# Interface mutations in a minibinder against a winged helix-turn-helix regulator

A methionine projects from a helix of the target, a winged helix-turn-helix transcriptional regulator from Actinomycetes. With nearby leucines and isoleucines, it forms a nonpolar site bordered by histidines and charged residues.

Target sequence: MSGLSTAVRVRILAHLLDSPATVTELTQDLGLSQAAVSNHLRILRHLNLAKGTREGKNVVYSLPDNHVRTMISEIFEHIQHEDDDFQ

Starting 90-residue minibinder: SEEEKIKELMKEIEKKAKSERYRRLLEAFKEMAKIIQKYEEEFEEEKEEEEEGKEEEEEEEEEEELIRDMYELLFDLLMIFLKIVNSDNQ

All structures and binding outcomes described here were computed, with no affinity measurements behind them.

In the starting model, the binder's second helix laid L25, F29 and M32 against that methionine, target M71. Its third helix met target I43, H46 and L47 and also reached T6, R9 and H78. Each variant was made from, and compared with, the best design so far.

## F29K

The F29K variant was expected to be a much weaker binder than the starting design. Binder F29, on the second helix, had rested against target M71, and with lysine there the complex could not be modelled reliably. Exchanging an aromatic ring for a charged group probably removed nonpolar packing while placing a charge where water could not easily reach it. F29 was retained.

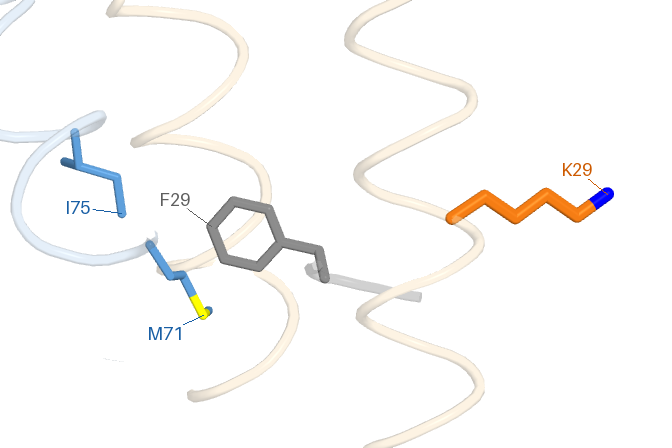
F29K laid onto the earlier design's pose near target M71 and I75, with the old side chain in gray, the new one in orange and target residues in blue. The close-ups each come from a single predicted structure, whose polar contacts are dashed; only those that persist from model to model count as bonds in the text.

## M32G

M32G gave a variant predicted to bind more weakly. The binder's second-helix methionine had spanned target L47, L49 and M71, whereas the glycine variant had no dependable placement. Glycine has no side chain to fill that space and also tends to loosen helices, so either effect may have contributed. The mutation was dropped.

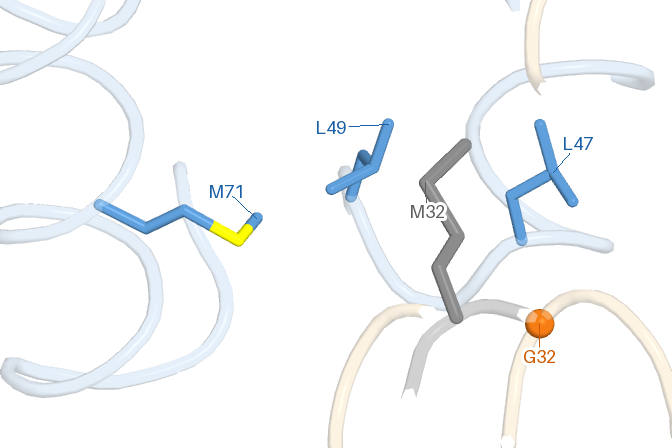
M32G with target L47, L49 and M71.

## R21H, L66Q, E72P and D76N

Together, R21H, L66Q, E72P and D76N were expected to make a much weaker binder. Binder R21 had grazed target E74, L66 had lain against I43 and H46, E72 had met S2, and D76 had hydrogen-bonded to T6. No reliable bound arrangement emerged for the variant. A proline within the third helix and a polar glutamine facing target I43 were both plausible liabilities, but their effects could not be separated from the others. None of the four was kept.

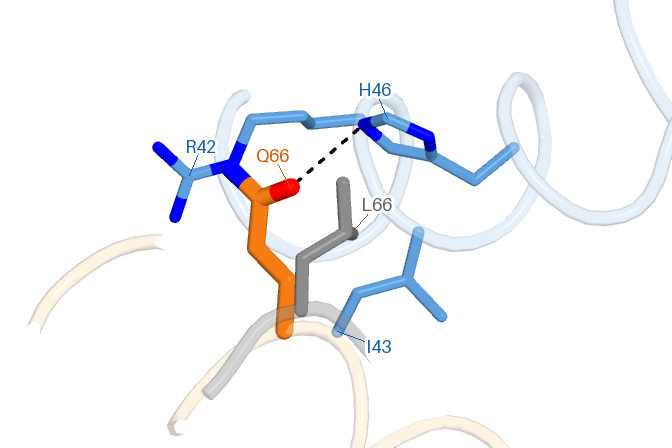
L66Q with target R42, I43 and H46.

## L73K

With L73K, predicted binding became much weaker. Binder L73, on the third helix, had contacted target R9 and L47, and the lysine variant could not be positioned with confidence. Its positive charge would probably have been repelled by the arginine and poorly accommodated by the leucine. The starting design remained in place.

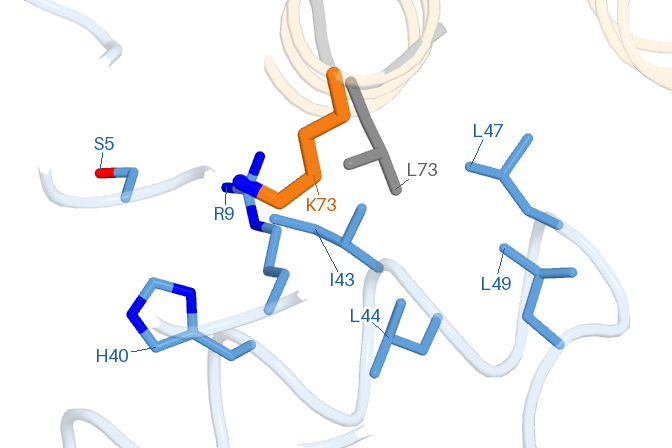
L73K laid onto the earlier design's pose, among target residues including R9, I43 and L47.

## D88V

D88V left the expected binding strength essentially unchanged. Near the end of the binder's third helix, neither aspartate nor valine made lasting contact with the target, which may explain why losing the charge mattered little. The mutation was not carried forward.

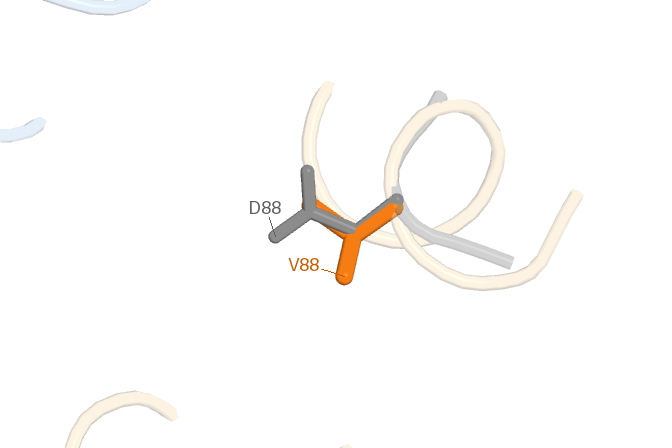
D88V with the old binder laid onto the new pose and no target residue close enough to be drawn.

## A28E

The A28E variant was expected to be a much stronger binder. Alanine at this second-helix position had only brushed target M71, while glutamate formed a hydrogen bond to target H67. The longer side chain apparently reached a polar partner at the edge of the nonpolar patch, one that a methyl group could not engage. This variant became the best design so far.

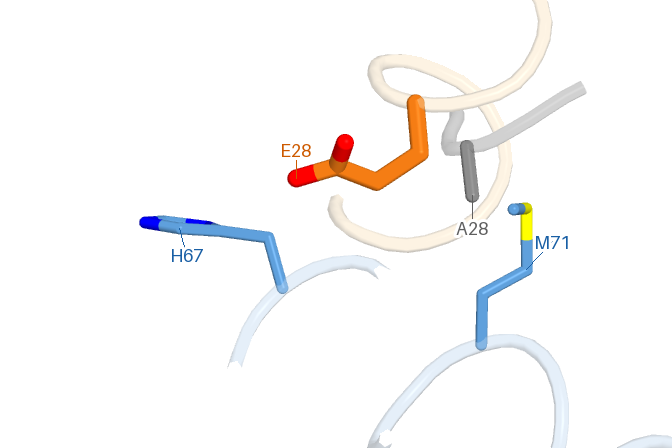
A28E with target H67 and M71.

## E28K

Changing the same position again, E28K yielded a weaker predicted binder than the glutamate design. Lysine still lay against target H67, but the hydrogen bond was gone. A carboxylate can accept a hydrogen bond from histidine and a charged lysine cannot, suggesting that chemistry mattered here as well as reach. Binder E28 was retained.

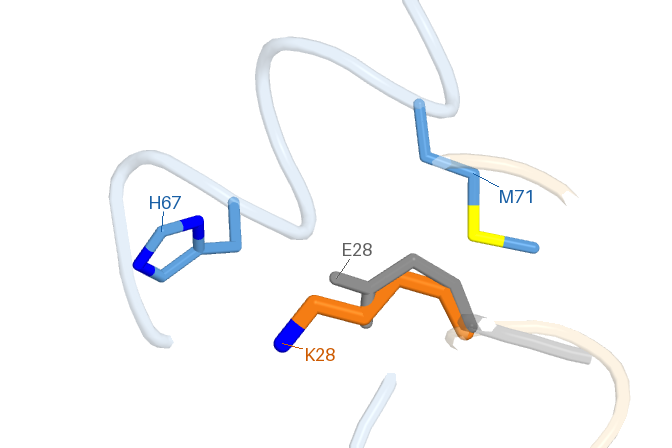
E28K with target H67 and M71.

## L25M and L73T

The pair L25M and L73T was expected to produce a stronger binder. Binder M25 kept the leucine's contacts with target M71 and E74. Binder T73 stayed against target L47 and hydrogen-bonded to R9, which the leucine had simply rested against. Unlike the lysine tried earlier, threonine offers an uncharged hydroxyl and a methyl group, a plausible match for this mixed surface.

Elsewhere, binder E28 lost its hydrogen bond to target H67, and binder M32 lost contact with target L47. The net gain could not be assigned to either mutation alone, and both were carried forward with E28.

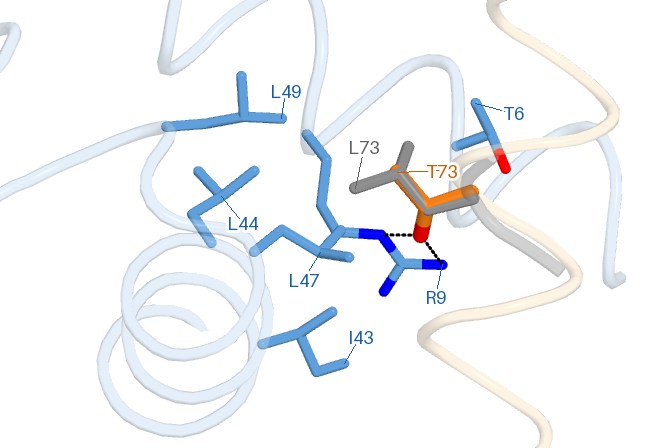
L73T among target residues including T6, R9 and L47.

## E51A

Predicted binding was about the same after E51A. The position lay in a binder loop, where neither glutamate nor alanine consistently touched the target, so there was no evident interaction to lose. The best design so far kept E51.

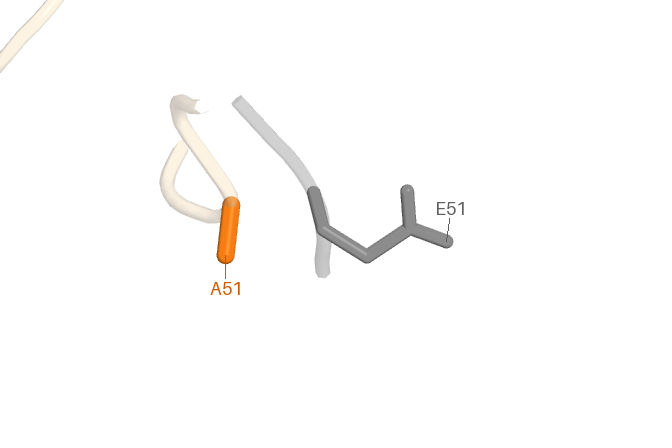
E51A with the old binder laid onto the new pose and no target residue near enough to appear.

## E28D, E63A, D69M and L77I

A variant combining E28D, E63A, D69M and L77I was expected to be a much weaker binder. Alanine at binder position 63 removed a salt bridge to target R42. Binder M69 contacted target I43 as the aspartate had, and I77 kept the leucine's marginal contacts with L49 and I75 but not V10. Binder D28 hydrogen-bonded to target H67 and sat against H67 and M71, which E28 had by then only skimmed.

The lost salt bridge may have contributed, but the contacts did not clearly account for so large a decline. Regaining a bond to H67 did not rescue the combination, which was discarded.

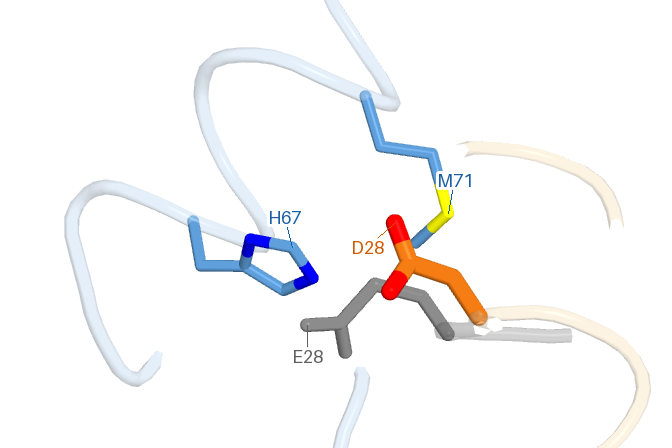
E28D with target H67 and M71.

## N86R

The N86R variant was expected to bind about as well as the best design so far. Asparagine at this position, late in the binder's third helix, had no stable partner on the target, and the longer arginine found none either. The mutation was not adopted.

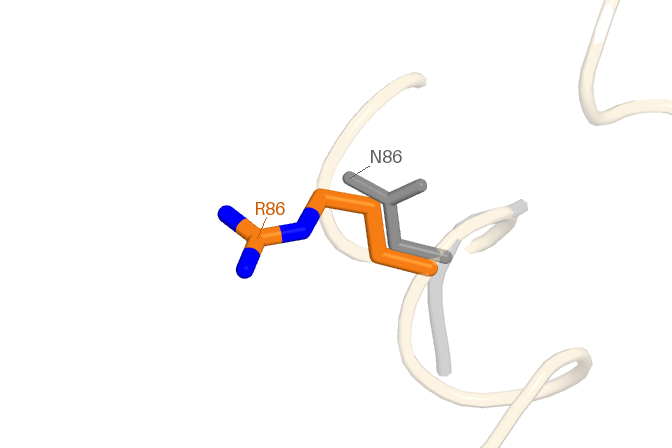
N86R, with no target residue close enough to be drawn.

## E46R and E62D

Introducing E46R and E62D made no appreciable difference to predicted binding. Binder position 46 did not engage the target with either side chain. Binder D62 gained a salt bridge to target R42 that E62 had not made, while the neighboring E63 lost its own. One carboxylate appeared to substitute for another, and neither mutation was kept.

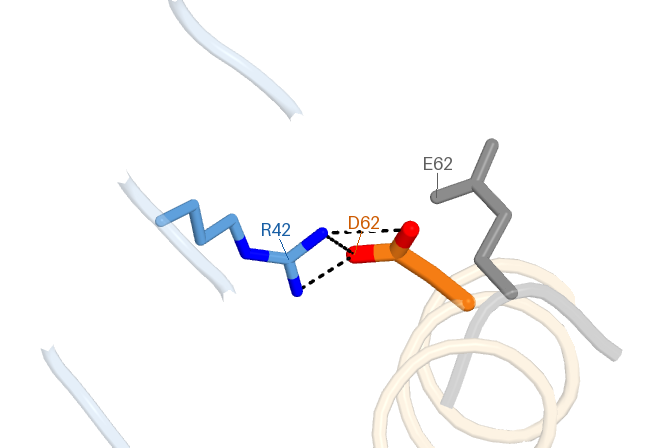
E62D with target R42.

## Y39N, L66G, E72H and L77S

With Y39N, L66G, E72H and L77S, the design was expected to be a much weaker binder. Previously, binder Y39 had leaned on target H46, L66 had covered I43 and H46, E72 had hydrogen-bonded to S2, and L77 had lightly touched V10, L49 and I75. The variant gave no trustworthy model of the complex.

Stripping away several large, mostly nonpolar side chains probably undermined packing. This was the second steep decline involving L66, although neither variant isolated it. The set was rejected.

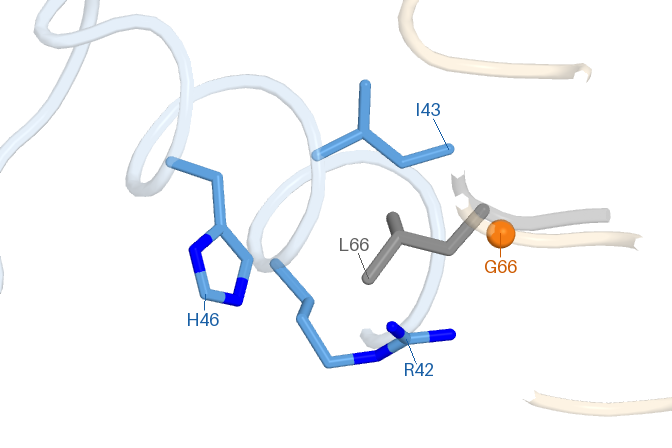
L66G with target R42, I43 and H46.

## M25I

M25I produced a binder of similar expected strength. Isoleucine maintained contact with target M71 but gave up E74, while binder M32 regained contact with target L47. These changes may have offset each other, and the position seemed to accept more than one sizeable nonpolar side chain. M25 stayed.

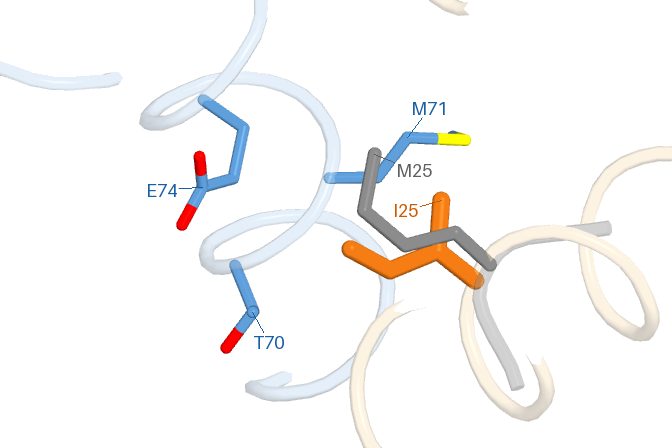
M25I with target T70, M71 and E74.

## E72I

After E72I, the binder was expected to be neither stronger nor weaker. The third-helix glutamate had hydrogen-bonded to target S2, whereas isoleucine made only glancing contact with T6. S2 lies in a loop at the target's N-terminus, where a bond probably exposed to water may have been worth little. E72 was retained.

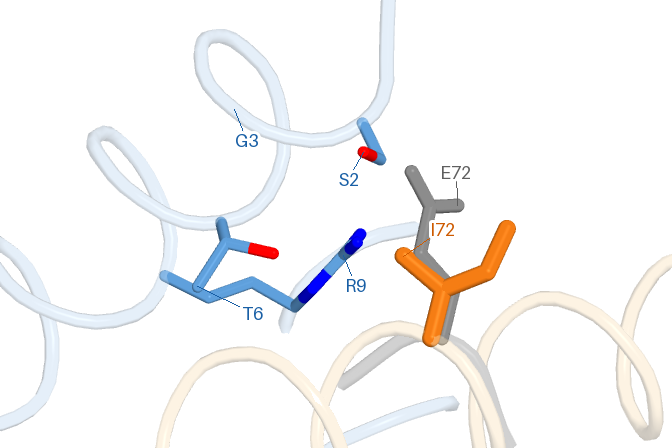
E72I with target S2, G3, T6 and R9.

## E63F

The E63F variant was expected to be a weaker binder. The salt bridge from the binder's third helix to target R42 disappeared, and phenylalanine established no lasting contact in its place. Binder L66 also lost contact with target I43, although binder Y39 gained a hydrogen bond to H46. Set beside the neutral result when D62 took over the bridge, this suggested that an acidic partner for R42 was useful in this design. The mutation was dropped.

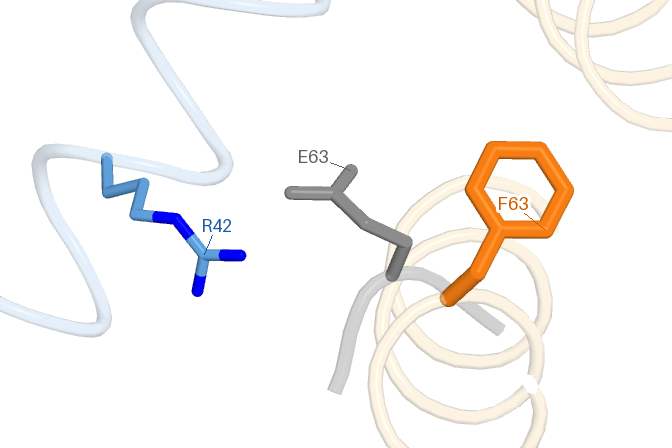
E63F with target R42.

## R21T, R24M, E27R and Y39A

Together, R21T, R24M, E27R and Y39A were expected to make a stronger binder. All four lay on the binder's second helix. M24 settled against target H67 and T70, where arginine had made no persistent contact. T21 still touched target E74 but lacked the arginine's salt bridge, A39 gave up the tyrosine's contact with target H46, and position 27 remained unengaged.

Elsewhere, binder E28 recovered its hydrogen bond to target H67 and M32 its contact with L47, while binder E63 lost its salt bridge to R42. A better fit around H67 may have outweighed the losses, though no single mutation could be credited. All four were kept.

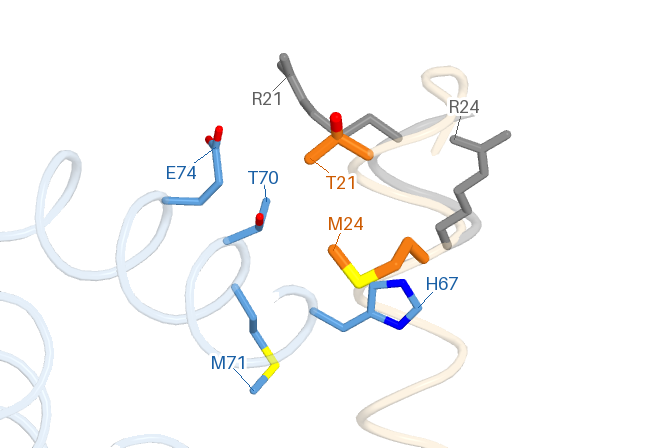
R21T and R24M with target H67, T70, M71 and E74.

## Final design: R21T, R24M, L25M, E27R, A28E, Y39A and L73T

The last variant was the best overall and was expected to be a much stronger binder than the starting design. Its interface was modelled with confidence.

Final sequence: SEEEKIKELMKEIEKKAKSETYRMMLREFKEMAKIIQKAEEEFEEEKEEEEEGKEEEEEEEEEEELIRDMYETLFDLLMIFLKIVNSDNQ

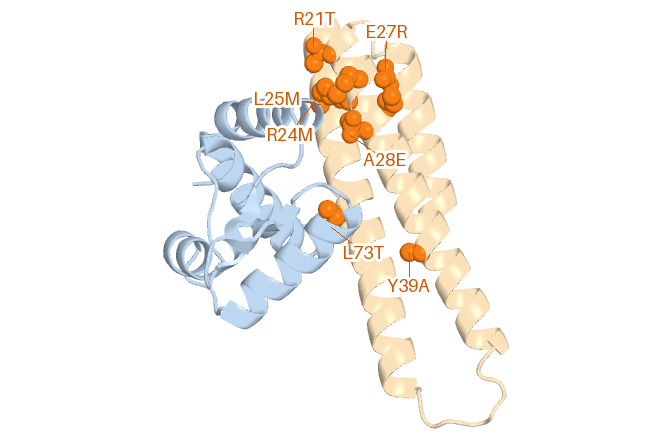
The whole final complex, with the target in pale blue, the binder in pale orange and side chains that differ from the start as orange spheres.

The predictions favored broad nonpolar coverage of target M71, L47 and L49. Binder F29 and M32 had the clearest support from single mutations, and position 25 accepted methionine or isoleucine about equally. In the final model, binder I35, I36, L66 and M70 extended this surface across target I43, H46 and L47, while I80 and I84 covered I75, although none of these was tested alone.

At the edges, the predictions favored polar groups matched to their partners. Glutamate at binder position 28, facing target H67, gave the only gain traced to a single mutation. Threonine at 73 beside target R9, and methionine at 24 against H67 and T70, belonged to favorable combinations. An acidic residue near target R42 appeared helpful, although the final design lacked that salt bridge, and the bond to target S2 seemed dispensable.

Mutations away from the interface, at binder positions 51, 86 and 88, made little difference. The predictions disfavored lysine at 28, 29 or 73, glycine at 32, phenylalanine at 63, and combinations that stripped nonpolar side chains from the third helix while introducing proline or glycine.